# Editing a minibinder against a putative Saccharomonospora transcriptional regulator

The target is a putative transcriptional regulator from Saccharomonospora.

Target sequence: METSQLLKGVLDLAVLAVLRQGDGYGYDVLRRLRQSGLDEVGDASVYGTLRRLYKAGLLTTYVVASEEGPHRKYYGLNDLGRARLTESATTWRGFAATMERLLGEDP

Starting binder, the first baseline: SKKEKLIEKLAKKVYKLMGKVFGKPLSKKDFDIALQFARLRAKKLGKKFDKKAAKKILKKAERFVKFAEKNGPPDDGDYDEILWLILFSD

All structures and effects on binding here are computed predictions, presumably reasonable but never measured.

## 1. Mutant E81M, I82M, L85S, F88Y

The binder bearing E81M, I82M, L85S and F88Y is predicted to engage the target far less tightly than the baseline does. In the baseline's helix 4, E81 hydrogen-bonds to target Y75, I82 rests against target Y47, and L85 and F88 cover target Y27. The mutant cannot be placed reliably, perhaps because it gives up both a polar anchor and leucine's nonpolar bulk.

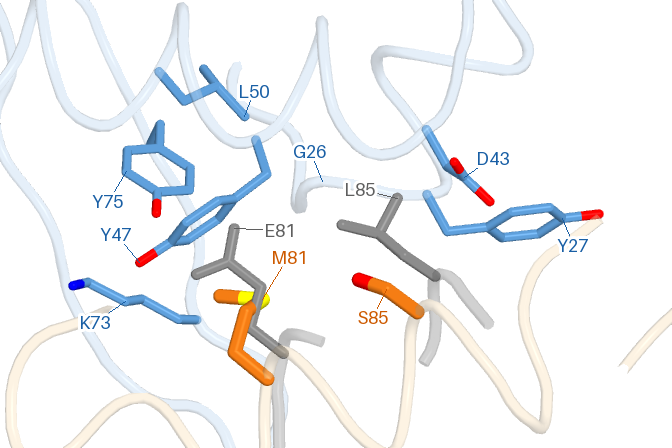
E81M and L85S overlaid on the baseline pose, with old side chains gray, new ones orange, and target residues, including Y27, Y47 and Y75, blue. Each close-up shows one of several predicted models, with close polar atoms joined by dashes; the text follows the consensus of the predictions, so the two can differ.

## 2. Mutant D32K, G77D

With D32K and G77D, predicted binding rises. Binder position 32, in helix 2, has no lasting target contact before or after. The new loop aspartate, D77, just reaches target K73, so charge attraction may help. Elsewhere, binder L40 and W84 pick up target P70 as binder D80 releases it. Both edits enter the baseline.

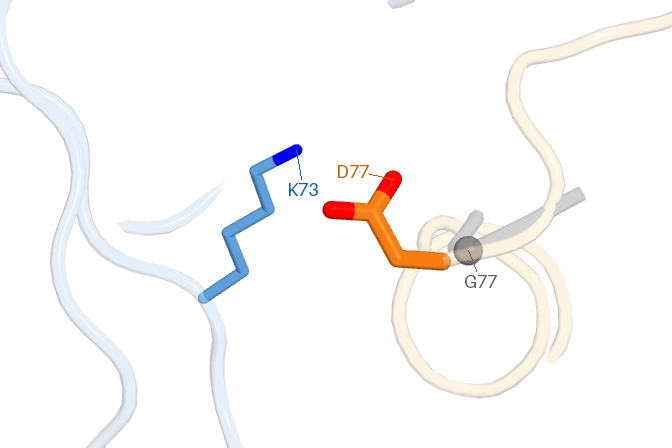
G77D beside target K73.

## 3. Mutant F37M, D75G, E81P, F88M

Modeling suggests that F37M, D75G, E81P and F88M together greatly loosen binding versus the baseline. No dependable complex emerges. The edits remove the carboxylates that link binder D75 to target K55 and binder E81 to target Y75, and proline may also distort helix 4.

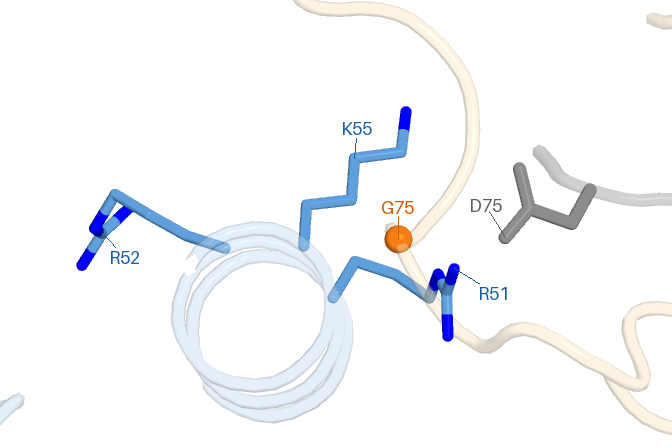
D75G overlaid on the baseline pose, with target R51, R52 and K55.

## 4. Mutant F37V, D80N

The binder carrying F37V and D80N is expected to hold the target more tightly than the baseline does. In helix 2, the smaller valine preserves contact with target P70. In helix 4, D80 only grazes target H71, whereas N80 hydrogen-bonds to it and also lies against target P70. A neutral amide may suit this target loop better, though either edit could supply the gain. Both are carried forward.

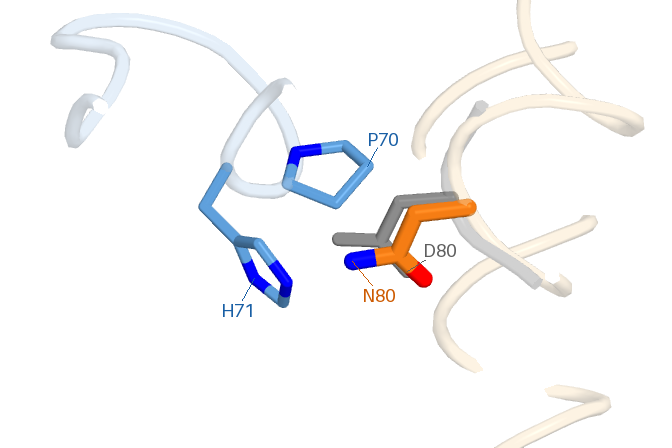
D80N with target P70 and H71.

## 5. Mutant F67V, E81R

With F67V and E81R, binding drops sharply, per the model. In the baseline, F67 of helix 3 spans target A44, Y47 and G48, while E81 meets target Y47 and Y75. The mutant's placement is uncertain, but valine is plausibly too short for that patch, and arginine would bring positive charge near target K73.

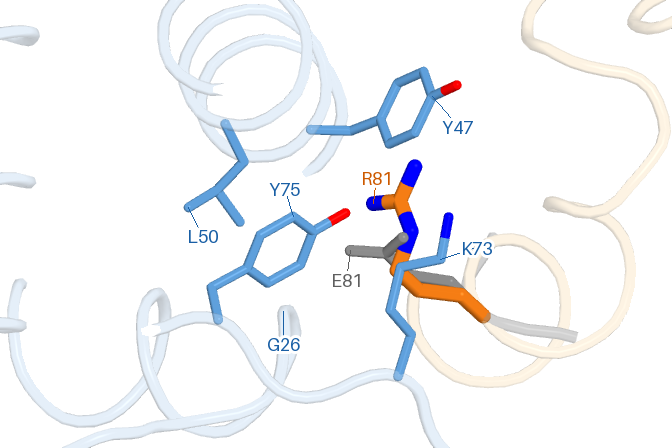
E81R overlaid on the baseline pose, with target Y47, K73 and Y75.

## 6. Mutant F64S, F88M, S89A, D90N

The modeled complex suggests that F64S, F88M, S89A and D90N loosen binding greatly. Binder F64 covers target D43, A44 and Y47, but serine offers only a hydrogen bond to D43. Nearby, binder R63 loses its salt bridge to target D43, and binder F67 leaves target Y47 and G48. Since M88 and A89 still touch target Y27, the disturbed helix 3 face seems the likelier cause.

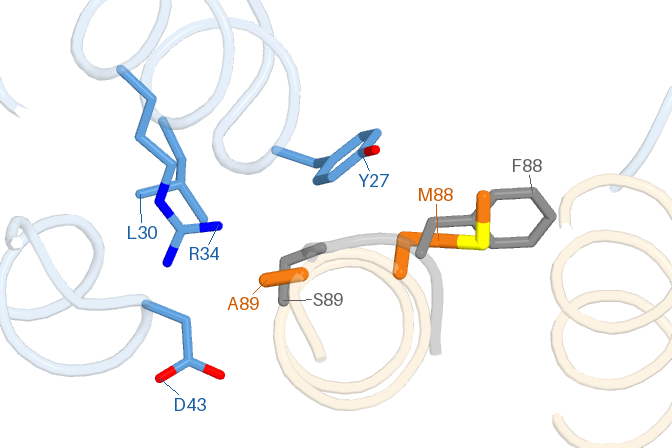
S89A and F88M with target Y27, R34 and D43.

## 7. Mutant K60E, L85V

The binder bearing K60E and L85V is predicted to engage far less tightly than the baseline, and its position on the target is unresolved. K60E puts a negative charge near target D43, which the lysine brushes. L85V shortens a side chain seated against target G26, Y27 and D43. Repulsion and poorer filling could both contribute.

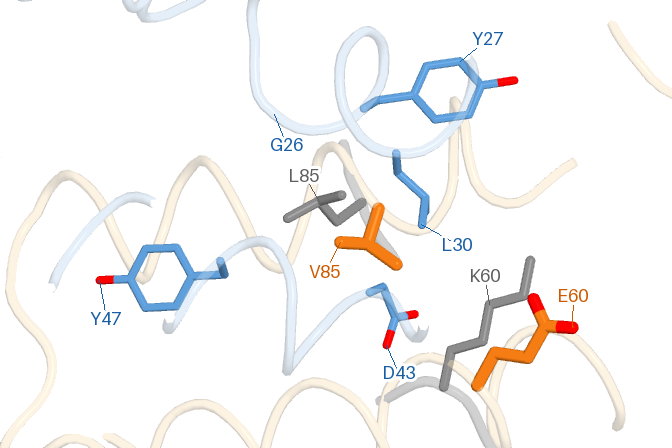
L85V and K60E overlaid on the baseline pose, with target G26, Y27 and D43.

## 8. Mutant F67M, D77K

With F67M and D77K, computed binding drops. Methionine keeps the ring's contacts with target A44 and Y47 but misses G48. Reversing the charge at binder position 77 removes the salt bridge it now makes to target K73, and binder D75 loses its bridge to target K55. This basic surface appears to prefer an acidic loop.

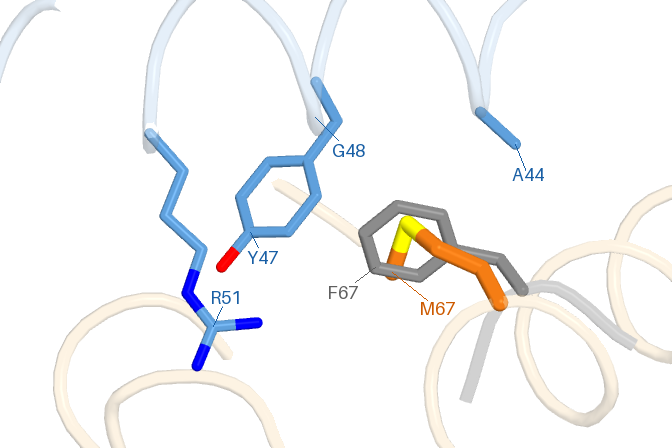
F67M with target A44, Y47 and G48.

## 9. Mutant K60S, D77A

The modeled complex suggests that K60S and D77A loosen binding relative to the baseline. Binder position 60 skims target D43 either way, while A77 cannot pair with target K73. New salt bridges join binder E81 to target K73 and binder D76 to target R51. They apparently fail to offset the losses, which include the bridge from binder R63 to target D43.

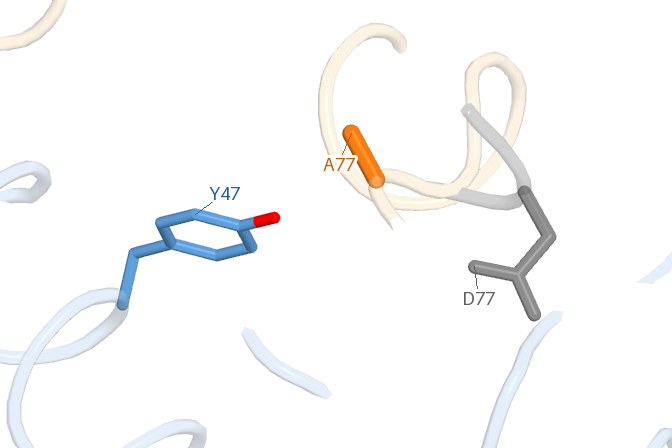
D77A near target Y47, with the baseline binder overlaid on the new pose.

## 10. Mutant F67Y, P74S

The binder with F67Y and P74S is expected to grip the target much less tightly than the baseline does. Both original residues lean on target Y47, and neither replacement does. Y67 retains target A44 and G48, and the loop's S74 hydrogen-bonds to target R51, but salt bridges to target D43 and K55 disappear. The new polar contact seems a poor trade for enclosing the target's tyrosine.

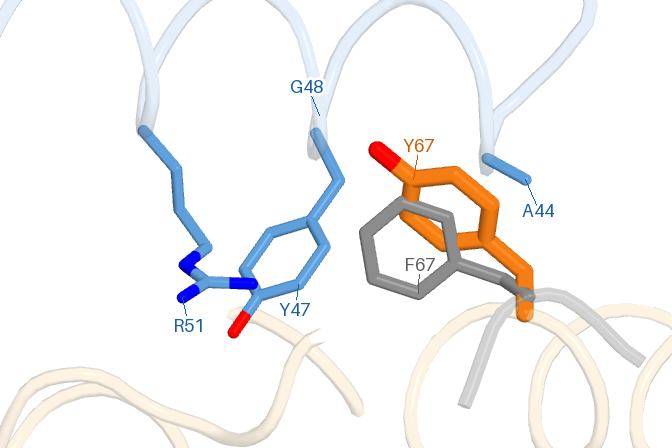
F67Y with target A44, Y47, G48 and R51.

## 11. Mutant R63E, F64L, E81K, D90E

With R63E, F64L, E81K and D90E, predicted binding falls steeply, leaving no trustworthy arrangement to inspect. R63E turns a salt bridge partner of target D43 into a like charge, E81K removes the carboxylate bonded to target Y75, and F64L takes a ring away from target Y47. Any of these could matter.

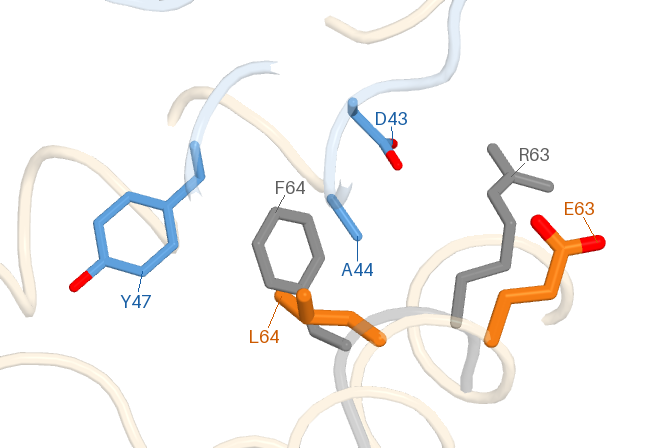
F64L and R63E overlaid on the baseline pose, with target D43, A44 and Y47.

## 12. Mutant L85A, D90V

The modeled complex suggests that L85A and D90V greatly weaken binding. Where leucine fits against target G26, Y27 and D43, alanine scarcely reaches D43. At the binder's terminus, valine forfeits only a faint contact with target R34, so the missing leucine bulk is probably the larger problem.

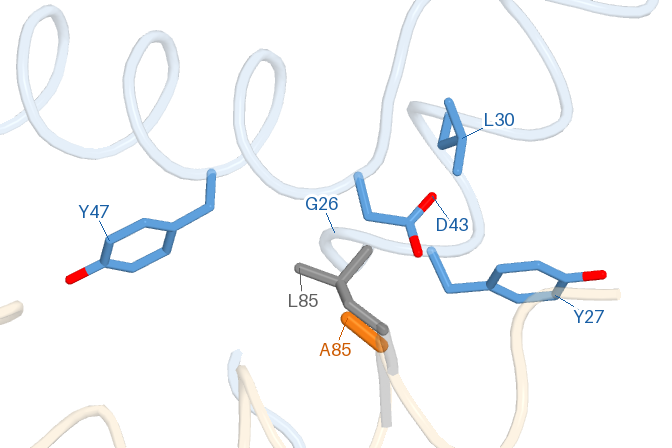
L85A with target G26, Y27 and D43.

## 13. Mutant L40F, L85M

The binder bearing L40F and L85M engages the target less tightly than the baseline does, by prediction. In helix 2, F40 meets target E68 just as leucine does. M85 reaches target V46 and Y47 but gives up Y27. Leucine's branched shape may fit better than a longer, flexible chain, although a cost from F40 cannot be excluded.

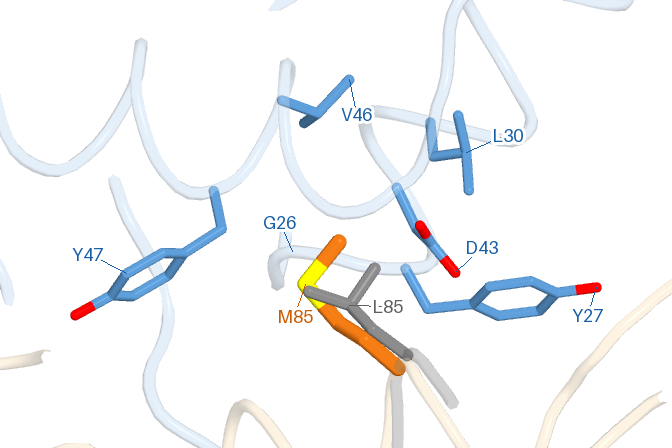
L85M with target Y27, D43, V46 and Y47.

## 14. Mutant I33L, W84T

With I33L and W84T, binding drops, per the model. Binder position 33 stays against target P70. Binder W84 spreads over target G69, P70 and R72 and hydrogen-bonds to the P70 backbone, whereas threonine makes only glancing contact with P70. Losing the broad indole ring is the likelier explanation.

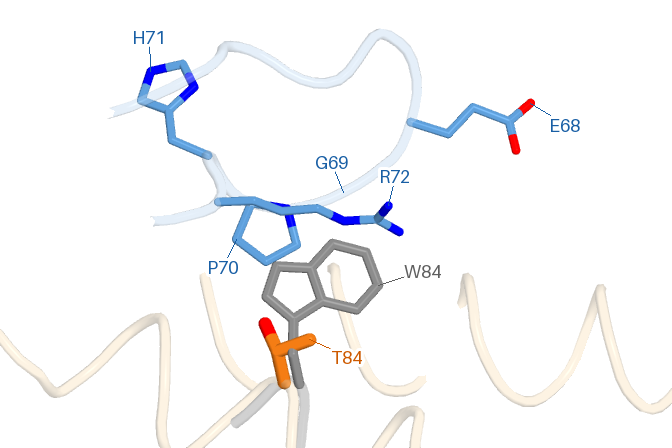
W84T with target G69, P70 and R72.

## 15. Mutant N80E, W84Y

The modeled complex suggests that N80E and W84Y loosen binding. Tyrosine reproduces much of tryptophan's role and adds a hydrogen bond to target R72, but no longer covers target G69. E80 stays on target P70 without asparagine's hydrogen bond to target H71. Either loss may outweigh the new bond.

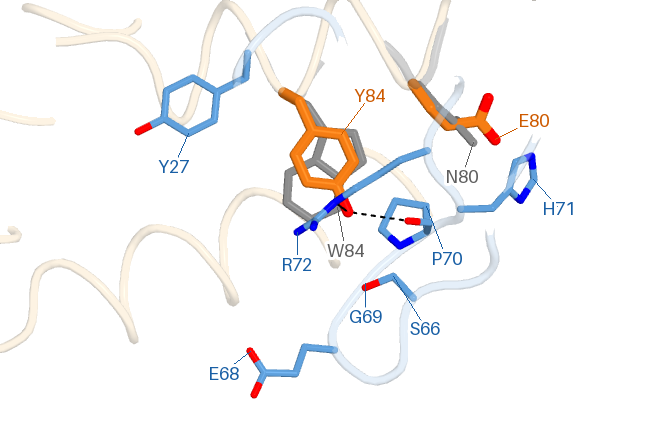
W84Y and N80E with target G69, P70, H71 and R72.

## 16. Mutant D75A, L85A, F88L, S89A

The binder carrying D75A, L85A, F88L and S89A is predicted to hold far less tightly than the baseline. D75A removes salt bridges to target R51 and K55, A85 and L88 both lose target Y27, and S89A deletes a hydrogen bond to target D43. Binder E81 also parts from target Y75. The cost is plausibly shared between the loop and the helix 4 region.

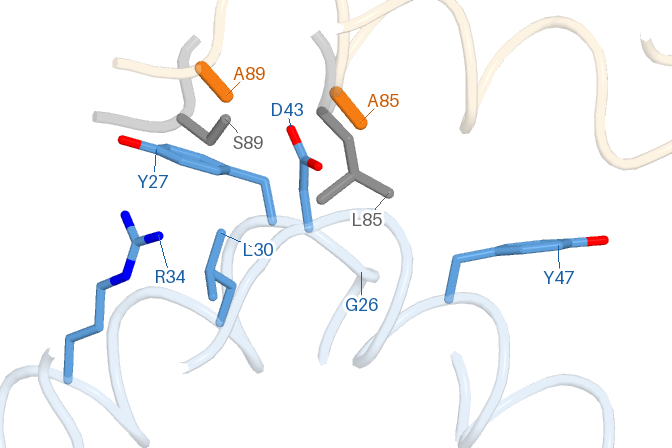
L85A and S89A with target G26, Y27 and D43.

## 17. Mutant G19Q, D30E, I33T, L87F

With G19Q, D30E, I33T and L87F, computed binding rises. T33 rests on target P70 as isoleucine does, and binder positions 19, 30 and 87 make no persistent target contact in either form. The contacts do not explain the gain, though replacing glycine might steady helix 1. All four edits join the baseline.

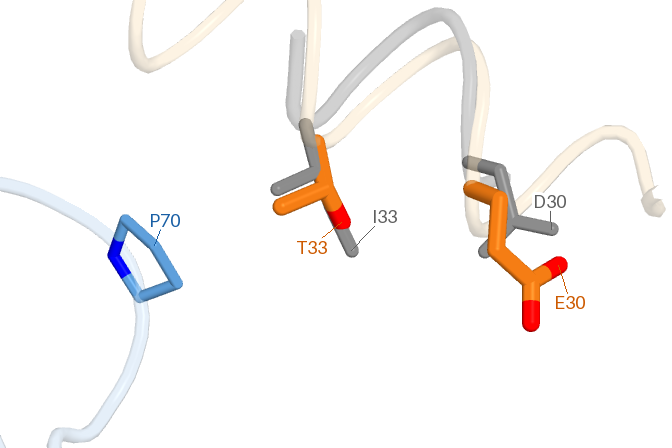
I33T and D30E with target P70.

## 18. Mutant Q36H, P74E, I82G, F88M

The modeled complex suggests that Q36H, P74E, I82G and F88M loosen binding greatly versus the baseline. H36 keeps target G69, and M88 holds target Y27 only through a backbone hydrogen bond. E74 gains salt bridges to target R51 and K55, but binder positions 67, 74 and 82 all come off target Y47. Extra charge pairs apparently cannot replace packing around the target's tyrosines.

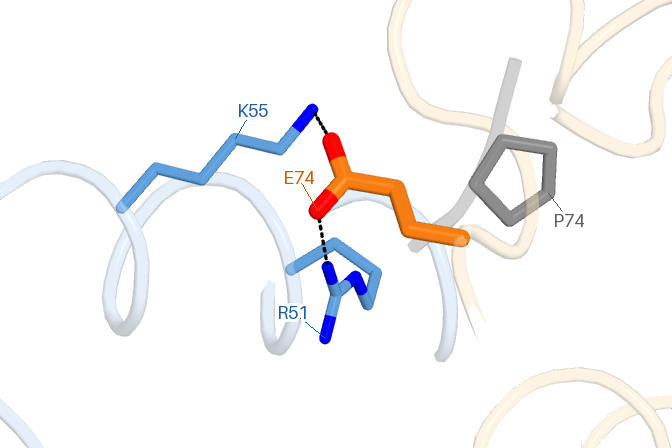
P74E with target R51 and K55, with the baseline binder overlaid on the new pose.

## 19. Mutant Q36G, F64N, L85I, S89P

The binder bearing Q36G, F64N, L85I and S89P is expected to engage much less tightly than the baseline does. With no reliable complex, only the old contacts offer clues. The edits remove a side chain touching target G69, a ring on target Y47 and a hydroxyl bonded to target D43, and they reshape the leucine lying against target Y27 and L30.

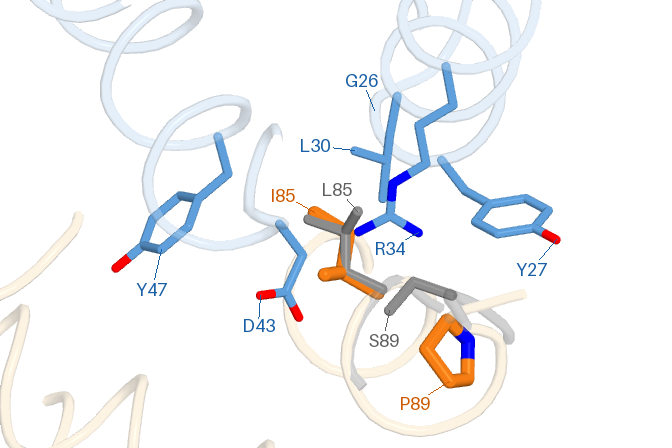
L85I and S89P with target Y27, L30 and D43.

## What the target wants from a binder

The best design is mutant 17, predicted to bind far more tightly than the start. It carries G19Q, D30E, D32K, I33T, F37V, G77D, D80N and L87F.

Final sequence: SKKEKLIEKLAKKVYKLMQKVFGKPLSKKEFKTALQVARLRAKKLGKKFDKKAAKKILKKAERFVKFAEKNGPPDDDDYNEILWLIFFSD

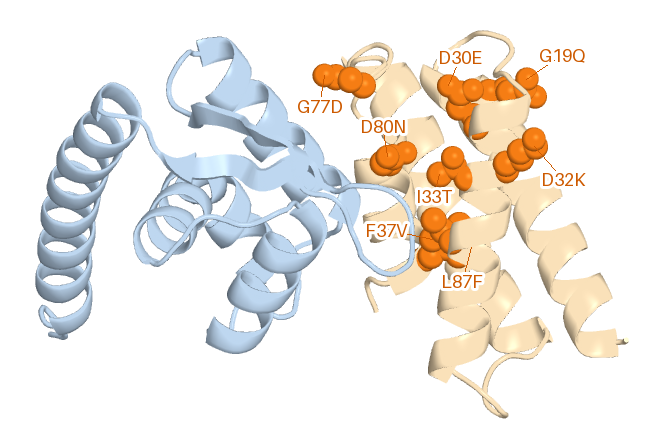
The final complex, with the target pale blue, the binder pale orange, and side chains that differ from the start as orange spheres.

Every mutant combines edits, so preferences at single positions are inferences. The predictions favor a nonpolar enclosure for target Y47, built from binder F64, F67, P74 and I82, with binder L85 and F88 against target Y27. Every mutant that replaces L85 fares worse, even with isoleucine or methionine.

Around this core, they favor complementary polar groups: binder R63 opposite target D43, acidic binder D75, D77 and D78 facing target R51, K55 and K73, and binder E81 accepting a hydrogen bond from target Y75. The target loop around P70 and H71 appears best served by tryptophan at binder position 84 and asparagine at 80, while binder positions 33 and 37 tolerate smaller side chains.

The predictions disfavor shrinking the core residues or making them polar, neutralizing or reversing the paired charges, and trading tyrosine packing for additional hydrogen bonds or salt bridges.